# Mutating a nanobody against AraG

The target was the bacterial arabinose import ATP-binding protein AraG.

Target sequence: MNNSQFNTRRSILYVDGVTVDFDGFKALNGLSFIAVPNTIQAIVGPNGAGKTTFMDVVTGRTRPTQGRVIFKESIDLSRYDETAIVGLGIARKFQRPSIFPEHDVLKNLELAVFKRKDILNSFFFRKKNLNNKLLGDVANKIGLGSVINEKAGSLSHGQKQWLEIGMLLAQECEVLMLDEPVAGMTDEETKKTSSLLRDISKERTLIVIEHDIDFVDSLKCPVTVLNEGSVLAVGSMKELKKNKSVIDVYLGR

Starting nanobody, numbered sequentially rather than by an antibody scheme: EVQLVESGGGLVQTGGSLRLSCTASGSILDFFVMGWYRQVPGTQYELVAGITVVDEINYEDSVKGRFTISRDNAKNTLYLQMNSLKPEDTGMYYCAGKDARSHEESWGQGTQVTVSS

A model of the two together, with the target as the first chain:
Amino acid sequence: MNNSQFNTRRSILYVDGVTVDFDGFKALNGLSFIAVPNTIQAIVGPNGAGKTTFMDVVTGRTRPTQGRVIFKESIDLSRYDETAIVGLGIARKFQRPSIFPEHDVLKNLELAVFKRKDILNSFFFRKKNLNNKLLGDVANKIGLGSVINEKAGSLSHGQKQWLEIGMLLAQECEVLMLDEPVAGMTDEETKKTSSLLRDISKERTLIVIEHDIDFVDSLKCPVTVLNEGSVLAVGSMKELKKNKSVIDVYLGR
Amino acid sequence: EVQLVESGGGLVQTGGSLRLSCTASGSILDFFVMGWYRQVPGTQYELVAGITVVDEINYEDSVKGRFTISRDNAKNTLYLQMNSLKPEDTGMYYCAGKDARSHEESWGQGTQVTVSS
Repeated sequence: MNNSQFNTRRSILYVDGVTVDFDGFKALNGLSFIAVPNTIQAIVGPNGAGKTTFMDVVTGRTRPTQGRVIFKESIDLSRYDETAIVGLGIARKFQRPSIFPEHDVLKNLELAVFKRKDILNSFFFRKKNLNNKLLGDVANKIGLGSVINEKAGSLSHGQKQWLEIGMLLAQECEVLMLDEPVAGMTDEETKKTSSLLRDISKERTLIVIEHDIDFVDSLKCPVTVLNEGSVLAVGSMKELKKNKSVIDVYLGR
Repeated sequence: EVQLVESGGGLVQTGGSLRLSCTASGSILDFFVMGWYRQVPGTQYELVAGITVVDEINYEDSVKGRFTISRDNAKNTLYLQMNSLKPEDTGMYYCAGKDARSHEESWGQGTQVTVSS
């Protein structure tokens, strides 16, 4: 039996039968999900399907009522609070950009590095000088190299989204949770973002929450459809577009 | 509370090796980050090496390539392998950990490392 896929295929994130019960309302109901290292996984579904609660559970903002979330095959995330989980390398981009508009692009990238480093370094690790070449490389990768000295507040909406993605890259987190990363983007910006995420996934694990079906299809990745806190279907976006249950509940006509 | 106990220090000549151990009275998984610090009398504490519960590692520049931090979750023990020791490495070595829930720190009482020239 070939064990190479066992060793390389083992999940980086394993959500196992997670239920989140808010006083009788099950926001998640026995949800299971697996992310494989250096891939993109997309999660879609109607409003109220549990997408936000799923992200809250993984990042430690909400504890599961039942089930478990395992990181890197052995680490039960329920042992750790939201701050510690960022320190362990799981970062989340929220739907609204969380940038520092009064600082330029370079400074925003620096501050992102210090945010995670401060969690780890506040007592045990010495603060180190940053390599501006490294941050310049991040800026170039996200398409902001030519505006690296511009105020973040002057960036377009799409550029602000790319900056926030760059801030996650600068933190060197292994798992990036992206909440609607193409919201409010033009078709051109959406296409550039698809290319960027596919490139990032060569070295990081991406979990993308979205409702833009064409964007999700362009990621060419496994897709999980949530409905009423549970997994309704899993497959490629092409397969899911033909799935009657998914059409009836989410996609419509 | 989880207690940390260091061992393995001693007197060694320049170029020699020592392996420090830090044994916890409970699970080291309760710490999301652990590390080794050292103090030469009359100086401030210096981080030597740190390791997270997911094995992300950081070393002080002067020990890179000579020291190796590791941990064994089953034995609840943190290690520091010190090779090519120099007189500058002389000091009291402490194990420390930051609790994953309270973020409070636990420190051991230290083990002396002395490197003769």

All structures and binding outcomes here were computed predictions, and none was measured experimentally.

## 1. T52Y and H103T

The nanobody's T52, in CDR2, only grazed target L88 and L120. Its H103, in CDR3, hydrogen-bonded to target D81 and lay against D81, T83 and A84. Together, T52Y and H103T came out far behind the starting design in the prediction, leaving it as the incumbent. The variant could not be placed reliably on the target. Tyrosine may have been too bulky, but neither mutation was isolated.

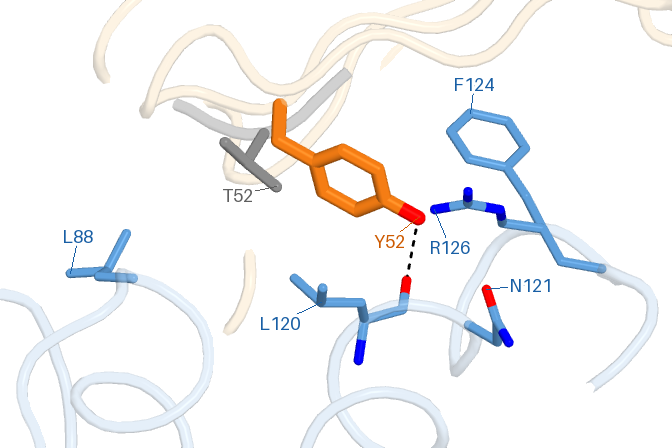
T52Y near target L88, L120, N121, F124 and R126, with the old side chain gray, the new one orange and target residues blue. Throughout, dashed lines are the polar contacts of just the one model drawn; some don't hold up in repeat predictions, and the text doesn't count them.

## 2. I51H and E56Y

Both mutations fell in CDR2, where I51 had no lasting target contact and E56 formed a salt bridge with target R116. The pair was predicted to diminish binding greatly, and no dependable complex emerged. Losing the salt bridge was one plausible cause, and disturbing the nanobody's own packing with a polar histidine was another.

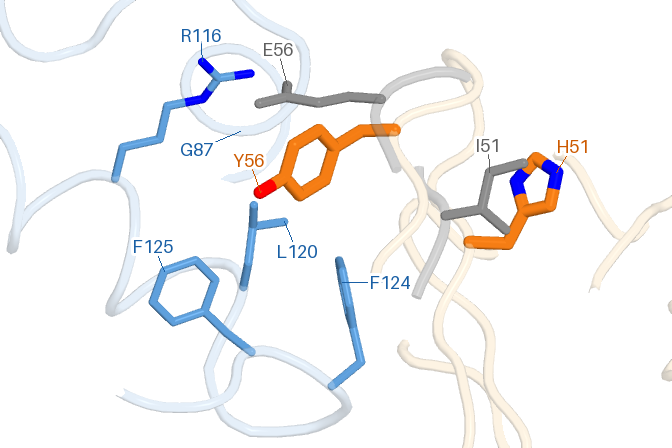
E56Y and I51H, with target G87, R116, L120, F124 and F125.

## 3. N58R

N58 in CDR2 rested against target F125. Replacing it with arginine put the variant far behind the incumbent in the prediction. Its placement was too uncertain to show new contacts, but a long, positive side chain may have fitted poorly near target R126, K127 and K128.

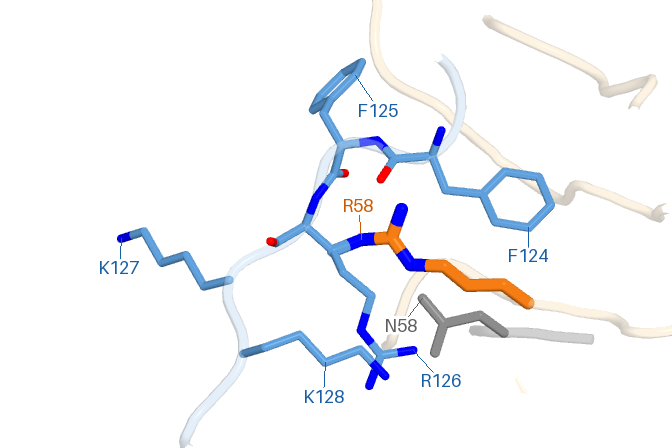
N58R beside the target stretch from F124 to K128.

## 4. L29M and V54Y

L29 in CDR1 leaned on target R79 and made a backbone hydrogen bond to Y80, while V54 in CDR2 nestled among target F71, K72, I75 and L88. With methionine and tyrosine in their places, predicted binding diminished sharply. No clear binding arrangement remained. Crowding by the tyrosine seemed likely, although this variant alone could not separate the two mutations.

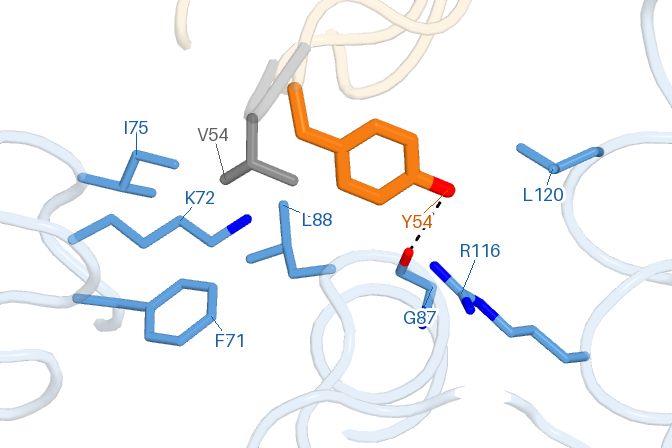
V54Y among target F71, K72, I75, G87, L88, R116 and L120.

## 5. G50R and I57T

Neither G50 nor I57, both in CDR2, touched the target consistently. The variant with arginine and threonine at these positions came out ahead in the prediction and became the incumbent, carrying both mutations forward.

R50 lay against target L120 and hydrogen-bonded to N121, while T57 still made no stable contact. The nanobody also shifted. Its V33 moved from target F124 to L120, K98 gained a hydrogen bond to the backbone of target N121, and E105 settled against target S122. In the framework, Y37 lost its bond to the target's F123 backbone, and L47 left target F124. Arginine probably helped by offering a long aliphatic stem to the leucine and a polar tip to the asparagine, but I57T and the shift may also have contributed.

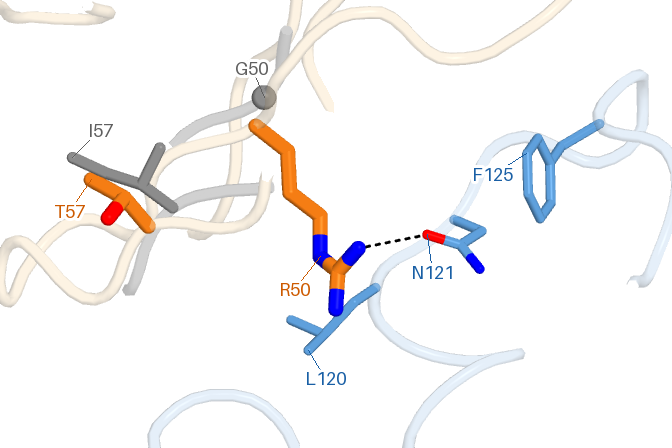
G50R and I57T, with target L120, N121 and F125.

## 6. H103G

This mutation removed the CDR3 histidine side chain that bonded to target D81 and touched T83 and A84. The variant came out about level in the prediction, and the incumbent was kept. G103 had no persistent contact, so the histidine's interactions apparently added little overall. That pointed toward T52Y as the problem in variant 1, though threonine at 103 could have had its own cost.

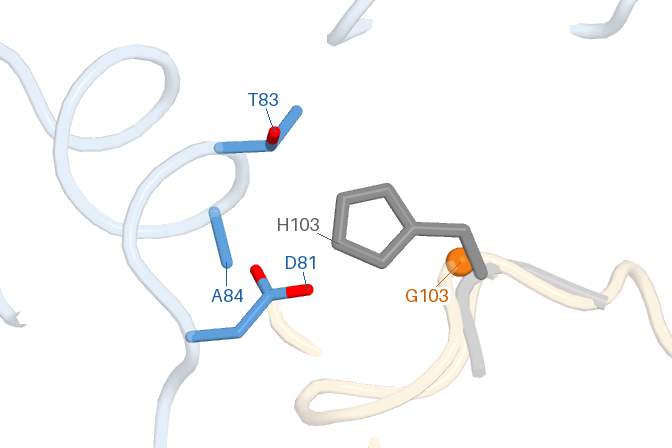
H103G next to target D81, T83 and A84.

## 7. V33M

V33 in CDR1 sat against target L120. Lengthening it to methionine was predicted to diminish binding. M33 still touched L120, but contacts around it rearranged. Gains included a bond from nanobody R50 to that leucine's backbone, while nanobody F32, Y37 and L47 lost contacts with target L88, the S122 backbone and F125, respectively. The longer side chain may have nudged its neighbors out of better positions.

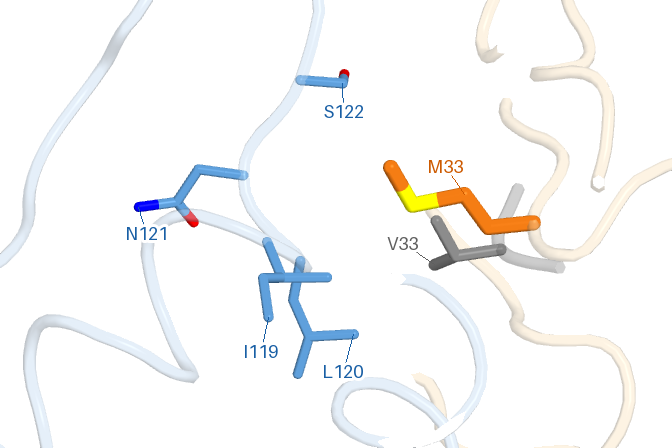
V33M facing target I119, L120, N121 and S122.

## 8. V54Y

V54Y returned alone, replacing the CDR2 valine that touched target F71, K72, I75 and L88. In the prediction it came out far behind the incumbent, with no trustworthy placement. This mutation was therefore enough to produce a loss like that of variant 4. The largely hydrophobic patch probably had room for valine but not for a phenol ring.

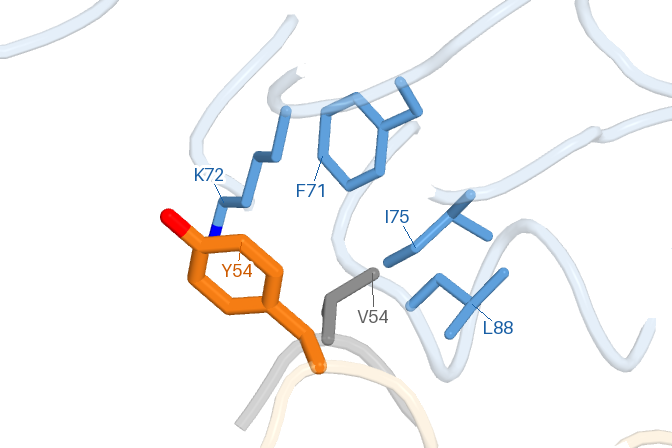
V54Y among target F71, K72, I75 and L88.

## 9. F32M and R50Y

F32 in CDR1 contacted target Y80, A84, L88 and I119, and R50 in CDR2 engaged target L120 and N121. Changing them to methionine and tyrosine diminished predicted binding. M32 kept only A84 and I119, while Y50 touched L120 without bonding to N121. Nanobody K98 and A100 also lost their bonds to the backbones of target N121 and D81. Either the missing ring at 32 or the missing arginine tip at 50 could have been responsible.

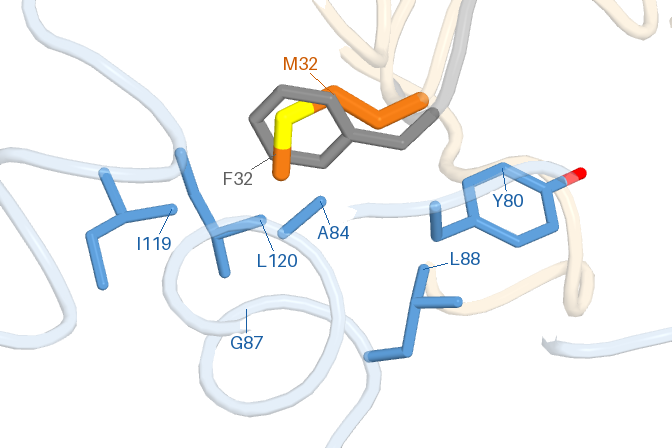
F32M, with target Y80, A84, G87, L88, I119 and L120.

## 10. K98E

K98 in CDR3 donated hydrogen bonds to the backbone of target D118, I119 and N121. Reversing its charge was predicted to diminish binding severely, and the variant found no convincing position on the target. Lysine's ammonium group suits a cluster of backbone carbonyl oxygens, whereas glutamate could not donate those bonds and was probably repelled.

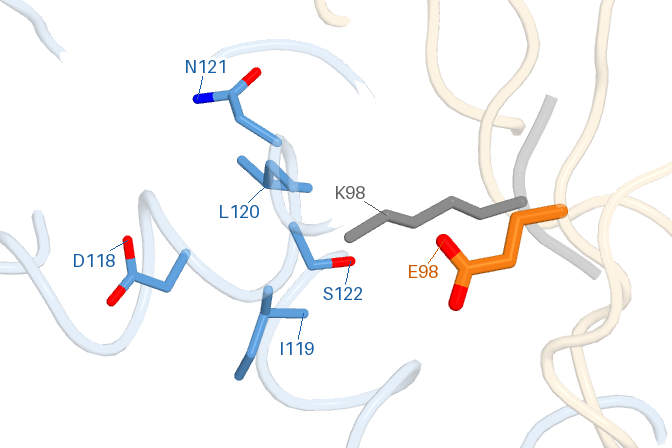
K98E beside the target segment from D118 to S122.

## 11. F32W and V54P

F32 in CDR1 lay against target Y80, A84, L88 and I119, and V54 in CDR2 against the adjoining patch around F71 and I75. The tryptophan and proline variant came out far behind in the prediction. No reliable complex was available to explain why. Tryptophan may have overfilled its site, or proline may have distorted CDR2.

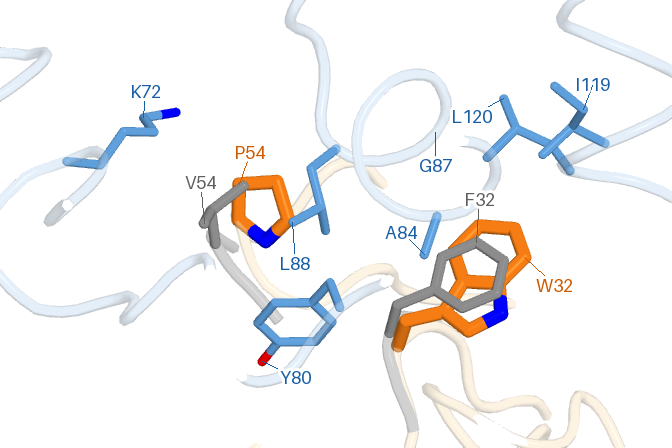
F32W and V54P, with target K72, Y80, A84, G87, L88, I119 and L120.

## 12. A100G

A100 in CDR3 touched target Y80 and shared a backbone-to-backbone hydrogen bond with D81. Removing its methyl group was predicted to boost binding greatly, and A100G joined G50R and I57T in the new incumbent. G100 kept the bond to D81 and gave up the Y80 contact, so the contacts alone did not explain the gain. Glycine may have relieved crowding or allowed a backbone conformation that was strained with alanine.

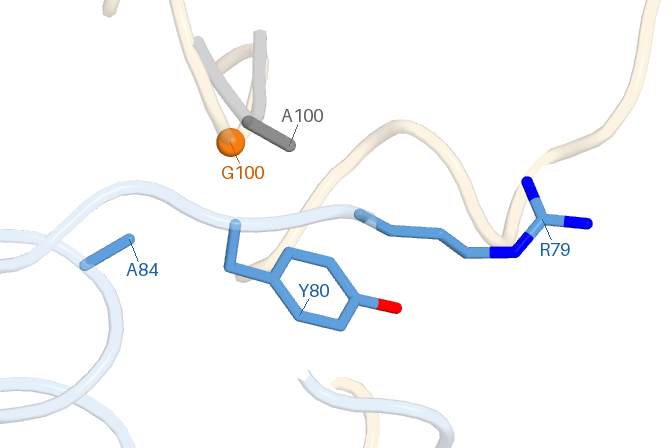
A100G near target R79, Y80 and A84.

## 13. F32L

Leucine replaced the CDR1 phenylalanine that touched target Y80, A84, L88 and I119. This single mutation came out behind the new incumbent in the prediction. L32 kept A84 and L88 and reached G87 and L120, but lost Y80 and I119. Nanobody T52 and V53 also parted from target L88. Since methionine had likewise lost Y80, phenylalanine's flat ring seemed better shaped to span this site.

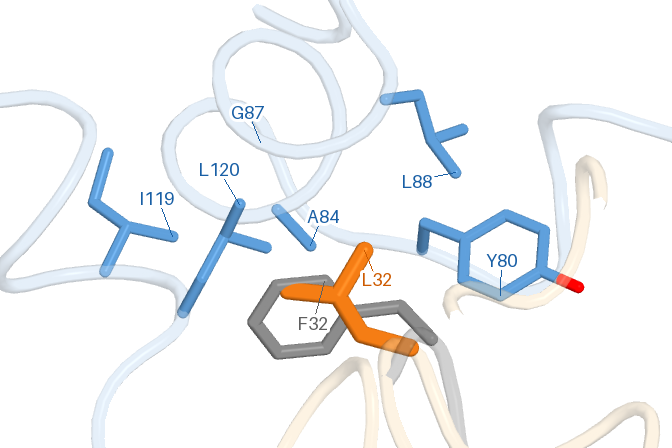
F32L among target Y80, A84, G87, L88, I119 and L120.

## 14. L29K and G100T

L29 in CDR1 contacted target R79 and Y80, and G100 in CDR3 held the backbone bond to target D81. Introducing lysine and threonine was predicted to diminish binding by a wide margin. K29 only brushed Y80, while T100 pressed against Y80 and lacked the D81 bond. Nanobody R101 also lost its bonds to the backbone of target S78 and R79. Lysine may have been repelled by R79, and threonine may have crowded a spot where even alanine was disfavored, but their effects were not separated.

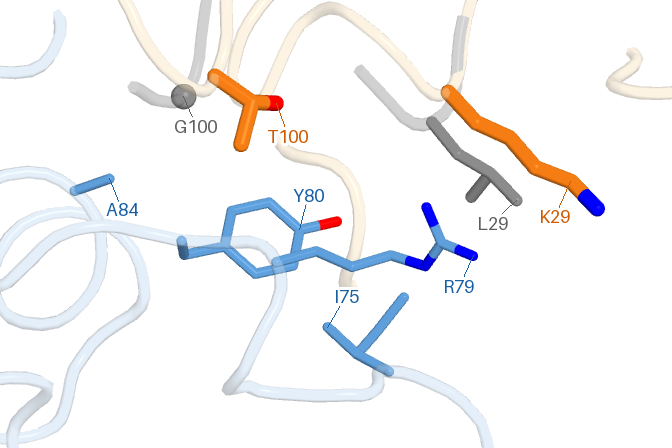
G100T and L29K, with target I75, R79, Y80 and A84.

## 15. R101F

R101 in CDR3 bonded to the backbone of target S78 and R79, but sat near the like charge of target R63. Phenylalanine left predicted binding essentially unchanged, so the incumbent stayed. F101 lay against target R63, R79, Y80 and D81, while nanobody T52 lost touch with target L88. New packing and relief from repulsion may have roughly offset the lost hydrogen bonds.

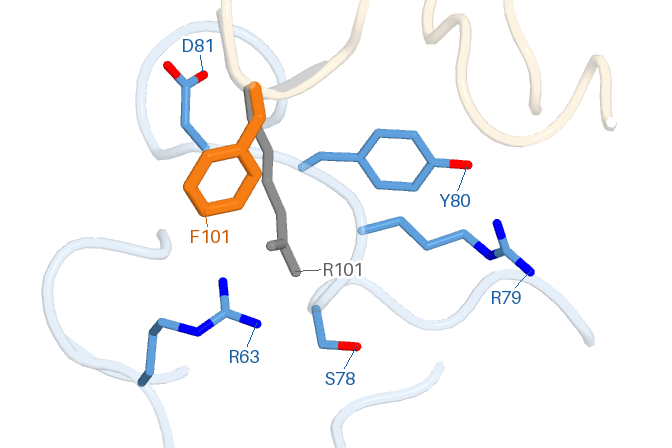
R101F near target R63, S78, R79, Y80 and D81.

## 16. K98Q

In the incumbent, K98 of CDR3 bonded to the backbone of target I119 and N121. With neutral glutamine there, the variant fell far behind in the prediction. Q98 made only glancing contact with target I119 and S122, and nanobody V33 and Y37 lost their hold on target L120 and S122. Taken with K98E, this suggested that the site needed lysine's positive charge, its reach, or both.

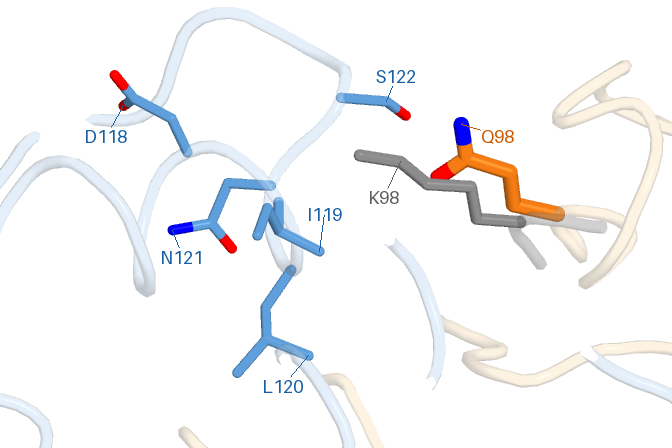
K98Q beside target D118, I119, L120, N121 and S122.

## The final design and what the target favored

The best design carried G50R, I57T and A100G. It came out far ahead of the starting nanobody in the prediction, with a confidently modelled interface.

Final sequence: EVQLVESGGGLVQTGGSLRLSCTASGSILDFFVMGWYRQVPGTQYELVARITVVDETNYEDSVKGRFTISRDNAKNTLYLQMNSLKPEDTGMYYCAGKDGRSHEESWGQGTQVTVSS

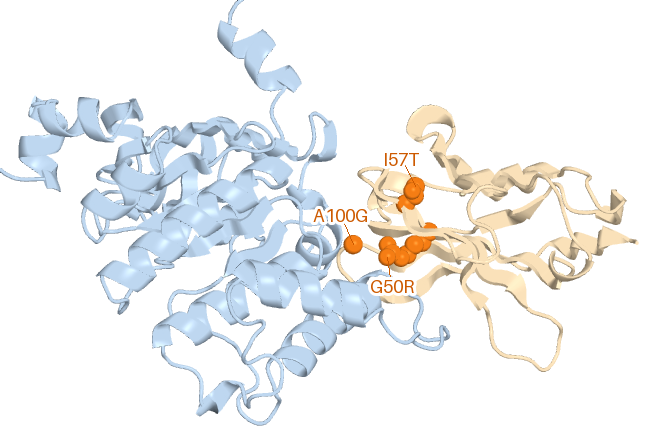
The whole final complex, with the target pale blue, the nanobody pale orange and side chains that differ from the start as orange spheres.

The predictions favored closely fitting hydrophobic side chains against target I75, Y80, A84 and L88. Phenylalanine did better than leucine at nanobody position 32, and compact valine did far better than tyrosine at 54. Along target I119 to N121, they favored lysine at 98 to bond to the backbone, valine at 33, and arginine at 50, although R50 was never tested alone. Beside target Y80 and D81, position 100 did best as glycine, with its backbone hydrogen bond intact. Positions 101 and 103 were more forgiving, accepting phenylalanine and glycine, respectively.

The predictions argued against extra bulk at 33, 54 and 100, arginine at 58, and loss of the lysine at 98. They also supported keeping L29, I51, T52 and the salt bridge from E56 to target R116, but less firmly, because those nanobody residues were changed only alongside other mutations.